Biochemist: The target is a CobQ/CobB/MinD/ParA nucleotide binding domain protein from Eubacteriales.

Target sequence: MEGHMQAKRVTLFAGHYGSGKTNVAVNFALHLAGQGKTVALADMDIVNPYYRSKDSSKDLENAGVKVIASAYANTNVDVPALPQEMYSVTEDTSRYAVLDVGGDDRGALALGRYAPAILQENDYHMVYVFNASRPLSRTAEAALEIMHEIEAAGGIPFTAIVNNTNLGKETDWETVAASHKEAEKLSQISGLPLLFTSVEKSVLPPEYRENEAYFPLTLQKTIW

Starting binder, a 64-residue minibinder: MTREEGIALLKAFWDAEDPSEVIKRLSDEEAQAMAAWNQSDEGQEAIEELFEEEPEYKEAMLNS

Structure prediction before any mutation:
Amino acid sequence: MEGHMQAKRVTLFAGHYGSGKTNVAVNFALHLAGQGKTVALADMDIVNPYYRSKDSSKDLENAGVKVIASAYANTNVDVPALPQEMYSVTEDTSRYAVLDVGGDDRGALALGRYAPAILQENDYHMVYVFNASRPLSRTAEAALEIMHEIEAAGGIPFTAIVNNTNLGKETDWETVAASHKEAEKLSQISGLPLLFTSVEKSVLPPEYRENEAYFPLTLQKTIW
Amino acid sequence: MTREEGIALLKAFWDAEDPSEVIKRLSDEEAQAMAAWNQSDEGQEAIEELFEEEPEYKEAMLNS
């Protein structure tokens, strides 16, 4: 049922900075909530302030997604303490968890605290978010090197790939379509399946709207 | 962390060809201070002001 977006209990999204992984993670969490699932979205990025916007977290919670803030909560700088709620990602198996993993080794190291429990439960996808429009990860070979670095830091092997090739506002269907060869090459050299290609809704041609290979996105500019 | 330091670091991060290199240069203390500042009311207010004045940084954040 992977082709019908049947979710694992834990889904982690990781990729190089600028891959669009945060937008994919948010849209995936909203998709699960729209199916009636109880969902938590965990922010594991230590630099990017996306989830700390008061309006962003309220909008996600109004849509039924619980947002759990990053590890560096503001009052106890002596210990990089994870909020108590972050431990529920692995302890509360009655709800789905989507983890937005930071695009650097520190973000991936934060993941290491949870890796043993995630691996033991064995109901997860660790998803690499590929963007062929990013110069530093444009080729399948460069992306594979980044994947290996994230695996080494986080302690969870990747299980799948998502193609999120885009140019932000400038994205057109030709941009997405042209990326398909390199995304397939990454799938081949990594040995991992390509779960879907994420595409902003207005860019996705009508004939593909019910096609499982494509995952429609709403860009998160409206959350601000 | 001061407002000037926090904004300068975010700009360096988003302007960099490889943002991971900016992060690698931070000490653990600097990374903690940045994460705490990002989550503080003072940091959020500064970031909102940055996004109003230089909206390209908001796009960089949203595409992360």

Where does it sit?

Structural biologist: Across the target's H16–K21 and I46–R52 stretches, reaching Y72, R106, L136 and W224. Every structure and binding outcome here is computed, not measured.

Biochemist: Does the mutant with binder substitutions A31I, D41A, Q44F and E59A cost us binding?

Structural biologist: Yes, predicted binding is lost. In the parent, our best design so far, Q44 lies against target R52 and E59 pairs with target K169. Alanine cannot keep that salt bridge, but without a reliable pose the cause is uncertain.

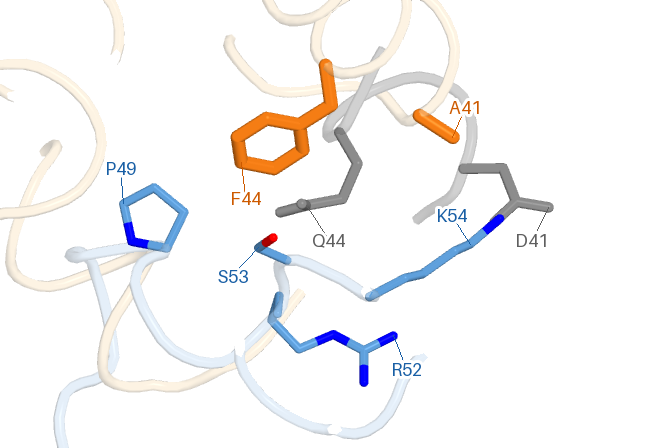
Q44F and D41A overlaid on the parent's pose near target P49, R52 and K54, with old side chains gray, new ones orange and target residues blue. Throughout, dashed lines are the polar contacts of just the one model drawn; the text counts only contacts that most of the models share.

Biochemist: Up, down or flat after A31D, A35E, A36K and E59Y?

Structural biologist: Down, in a prediction with no dependable pose. Binder A35 nestles against target I46 and Y72, a greasy spot that may reject glutamate.

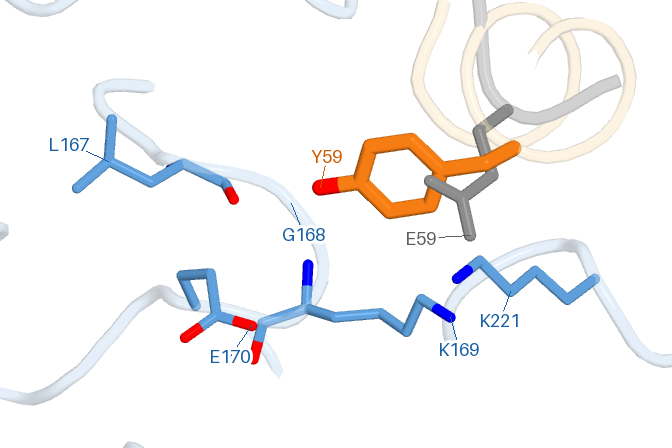
E59Y overlaid on the parent's pose near target G168, K169 and E170.

Biochemist: Does F13V, E17M, D18W and I23Q together gain or lose affinity?

Structural biologist: It loses predicted affinity, and its placement is uncertain. Binder F13 and I23 cover target V47, and D18 hydrogen-bonds to target H16. Less hydrophobic cover or an altered bond could each matter.

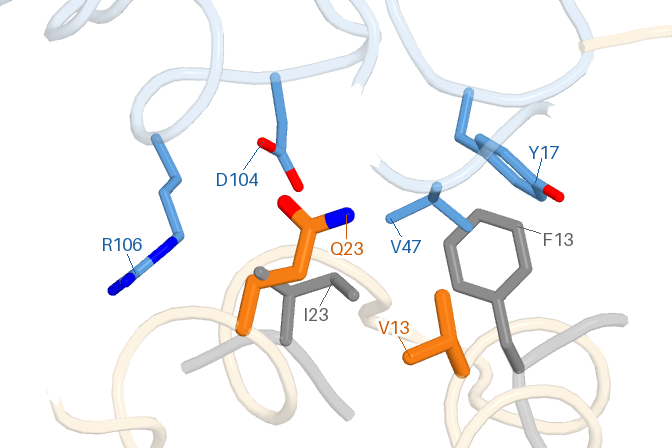
I23Q and F13V near target Y17, V47 and R106.

Biochemist: Do E17D and N38V make the binder stickier?

Structural biologist: Yes, stickier in the model, so this becomes the parent. Binder position 17 still only grazes target L136. Position 38 trades a hydrogen bond to target V47's backbone for nonpolar contact with V47 and P49, while binder D41 gains a salt bridge to target R52. Valine plausibly helps, though it isn't tested alone.

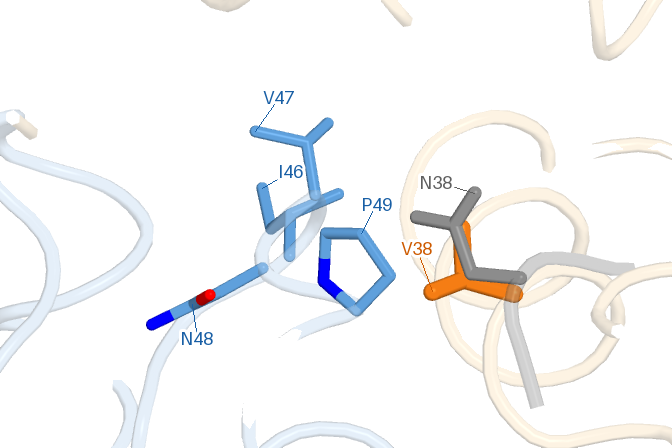
N38V beside target V47 and P49.

Biochemist: Do I23E and Q39H tighten or loosen the complex?

Structural biologist: They loosen the modelled complex, leaving no trustworthy pose. Binder I23 lies against target D104 and R106, so glutamate might be repelled by the aspartate. Q39's backbone hydrogen bond to target R52 could also be disturbed.

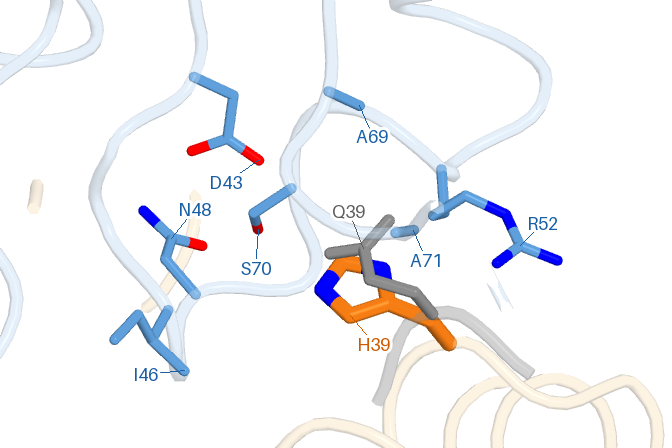
Q39H near target I46, R52 and S70.

Biochemist: Is there a cost to L10E, A35G, V38A and Q44N?

Structural biologist: Yes, a large predicted loss, with no settled pose. Shrinking binder A35 and V38 probably uncovers the target's I46, V47 and P49, and glycine can destabilize a helix.

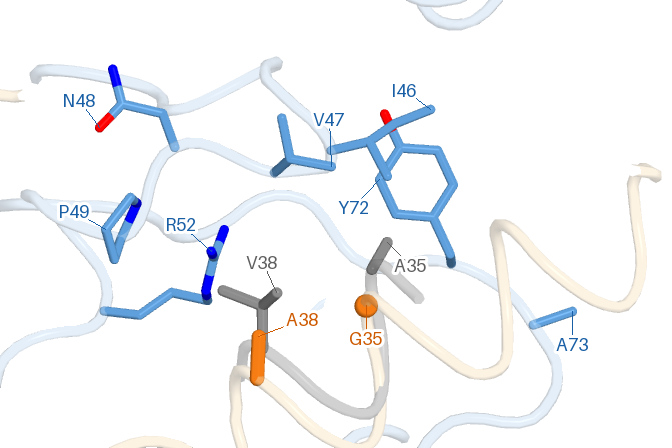
V38A and A35G near target I46, V47, P49 and Y72.

Biochemist: Which way does binding go with P19H and A35M?

Structural biologist: Down, says the prediction, without a reliable placement. Binder P19 rests on target Y17, while A35 fits against target I46, Y72 and A73. Methionine may be too long there.

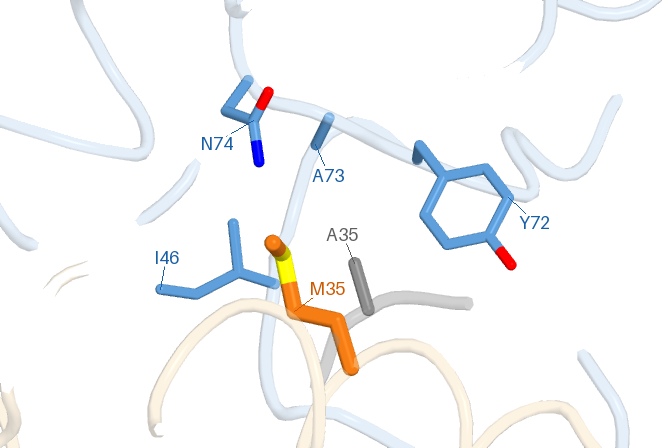
A35M beside target I46, Y72 and A73.

Biochemist: Do M34Y and Q39K gain or lose affinity?

Structural biologist: They lose computed affinity. Binder Y34 keeps methionine's contact with target V47 but drops I46. K39 loses the backbone hydrogen bond to target R52 and lies against that arginine, where like charges may repel.

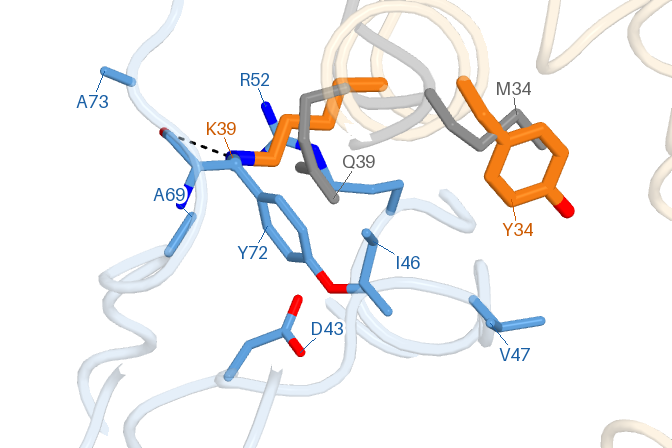
Q39K and M34Y near target I46, V47 and R52.

Biochemist: Is the I23A, S27N mutant stickier?

Structural biologist: No, it is predicted to be less sticky, and its pose is unclear. Binder S27 hardly reaches target R106, so I suspect the loss of I23's bulk against target D104 and R106.

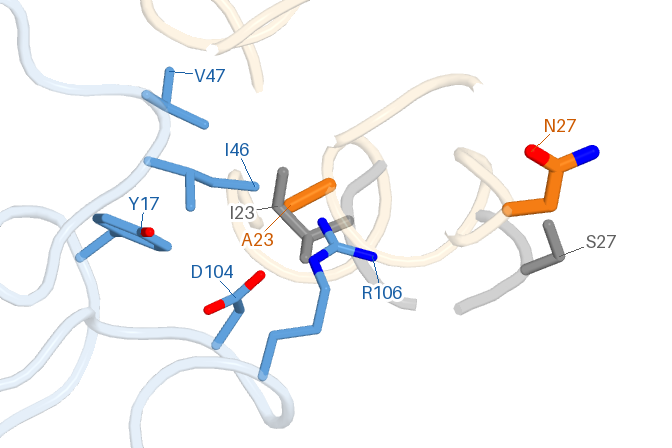
I23A and S27N near target D104 and R106.

Biochemist: Do D17E and E59F tighten or loosen things?

Structural biologist: They tighten the modelled complex, giving a new parent. The restored binder E17 now touches target P135 and makes a backbone hydrogen bond to R134. F59 exchanges the salt bridge to target K169 for contact with G168, Q220, I223 and W224. Burying a ring there may outweigh the charge pair.

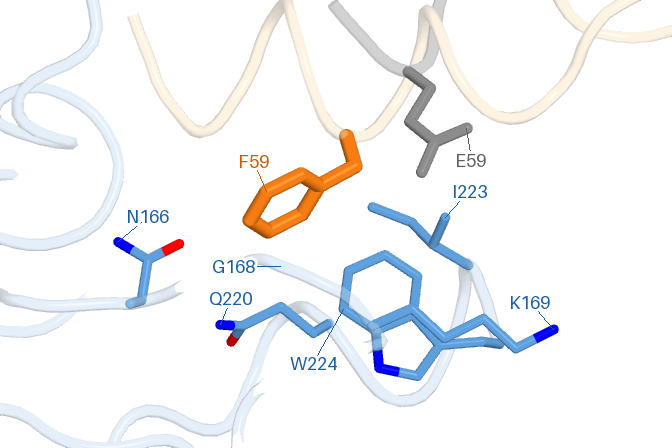
E59F among target G168, Q220, I223 and W224.

Biochemist: Do S27N and M61F cost us anything?

Structural biologist: Yes, predicted binding falls sharply, with no credible pose. Binder M61 fits against target P49 and Y50 and makes a backbone hydrogen bond to N48. A rigid ring may not fit, although S27N appears in two losing mutants.

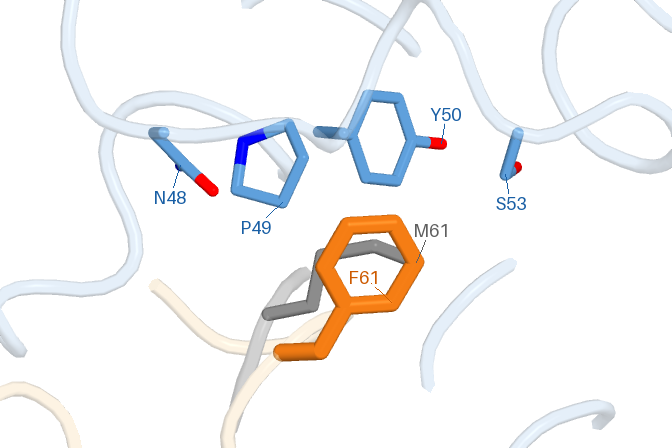
M61F near target N48, P49 and Y50.

Biochemist: Up, down or flat for S20H, V38N, Q39N and K58R?

Structural biologist: Far up in the prediction, making this the parent. Where serine made only glancing contact, binder H20 hydrogen-bonds to target H16 and touches D104. N38 regains its bond to target V47's backbone, N39 adds one to I46's, and R58 keeps lysine's salt bridge with target D55. The paired amides seem suited to that exposed backbone, but the four substitutions share the credit.

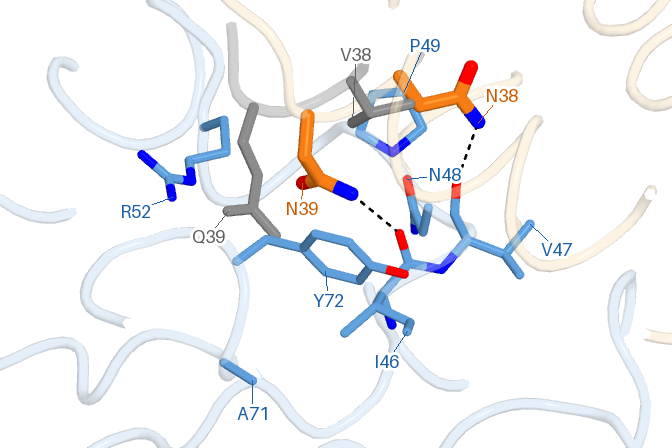
Q39N and V38N beside target I46, V47 and R52.

Biochemist: Do A35L and N38D gain or lose affinity?

Structural biologist: They lose much of the predicted affinity and any clear pose. Leucine may crowd target I46 and Y72. Aspartate lacks the side-chain hydrogen-bond donor that binder N38 can offer target V47's backbone.

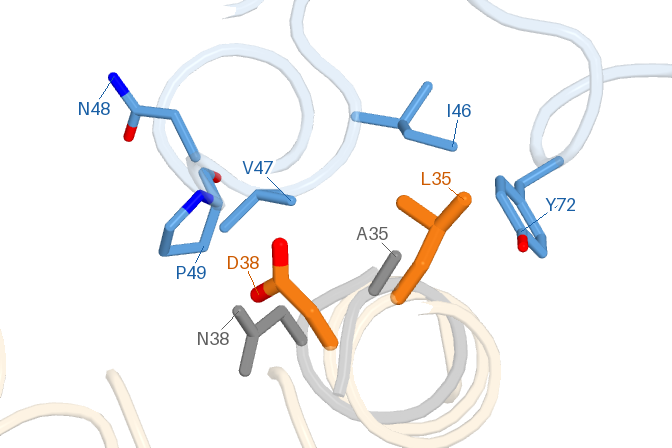
A35L and N38D overlaid on the parent's pose near target I46, V47 and Y72.

Biochemist: Do Q32N and F59A make it stickier?

Structural biologist: No, far less sticky in the model. The shorter binder N32 still touches target Y72 but loses the hydrogen bond. A59 keeps only target W224, dropping G168 and Q220, and the backbone bonds to target R134 vanish. Both positions appear to need their reach.

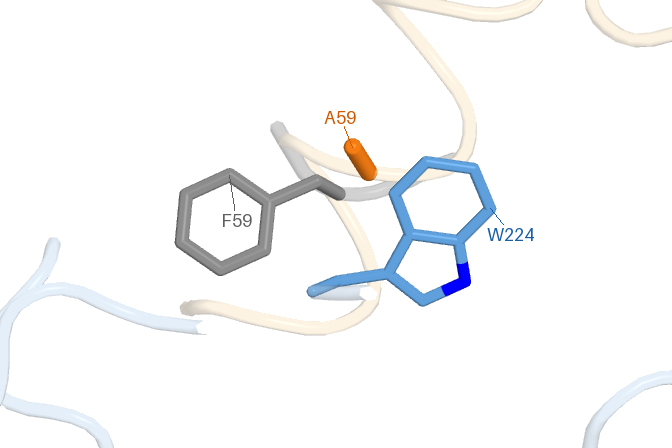
F59A beside target W224, with the old binder overlaid on the new pose.

Biochemist: Do D28E, A36Y, N39T and M61A tighten or loosen the complex?

Structural biologist: They loosen it, by prediction. Binder E28 keeps the salt bridge to target R106, and Y36 gains contact with target Y72. However, T39 loses the bond to target I46, and A61 retains target N48 and Y50 but leaves P49, S53 and D55. Those losses apparently dominate.

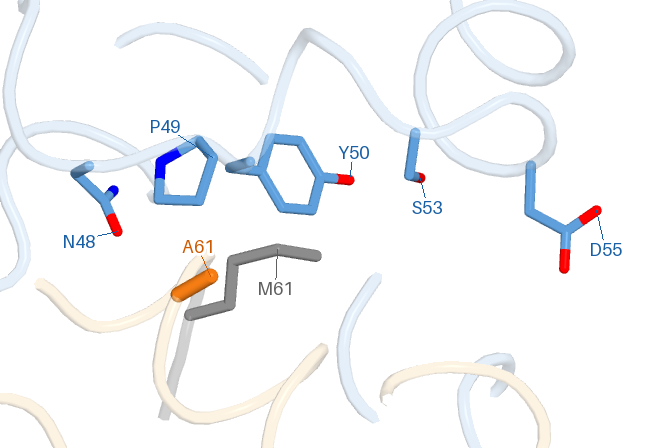
M61A near target P49, Y50, S53 and D55.

Biochemist: Is there a binding cost to Q32V and N38S?

Structural biologist: Yes, modelled binding weakens. The binder's hydrogen bonds to target Y72 and V47 both disappear. V32 merely brushes target T75, and S38 seems too short to engage V47 or P49.

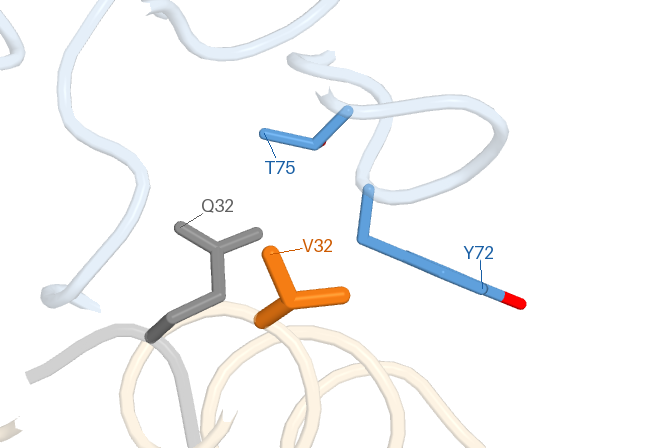
Q32V near target Y72 and T75.

Biochemist: Up, down or flat with E21K, A35M, Q44R and M61W?

Structural biologist: Far down in the prediction, with no reliable pose. Binder Q44 hydrogen-bonds to the backbone of target P49 and S53, and arginine would put a like charge beside target R52. Positions 35 and 61 may also be overfilled, while E21's contact with target L136 explains little.

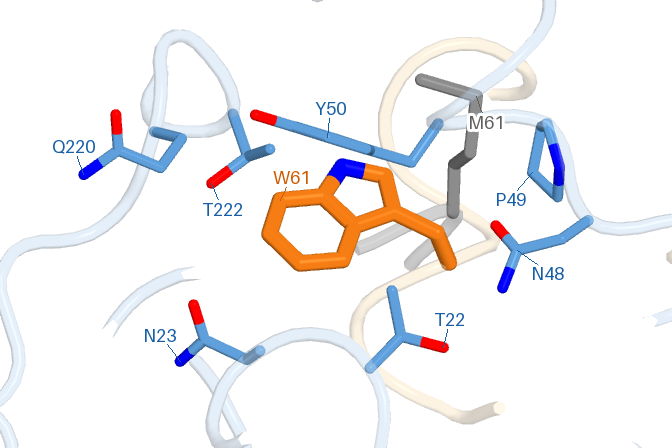
M61W near target N48, P49, Y50 and Q220.

Biochemist: Which design comes out best?

Structural biologist: The current parent, which differs from the start by S20H, Q39N, K58R and E59F. Its predicted binding is far better, and its modelled interface is confident.

Final sequence: MTREEGIALLKAFWDAEDPHEVIKRLSDEEAQAMAAWNNSDEGQEAIEELFEEEPEYRFAMLNS

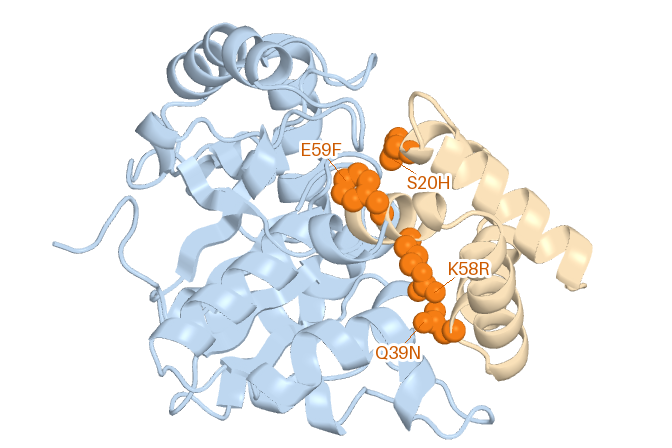
The final complex, with the target pale blue, the binder pale orange and side chains that differ from the start as orange spheres.

Biochemist: So what does this target want?

Structural biologist: The predictions favor nonpolar contacts of the right size, surrounded by well-placed hydrogen bonds. On the binder, that means a small A35 against target I46 and Y72, a flexible M61 over P49 and Y50, F59 by Q220 and W224, and I23 by Y17 and D104.

They also favor amides at binder positions 38, 39 and 44 to meet the target's backbone, although valine is workable at 38. Binder Q32 and H20 hydrogen-bond to target Y72 and H16, while D28 and R58 pair with target R106 and D55.

They argue against bulk, charge or glycine at binder position 35, aromatic rings or alanine at 61, shortening 23 or 32, and positive charges at 39 or 44 beside target R52. Every mutant combines substitutions, so these preferences remain inferences.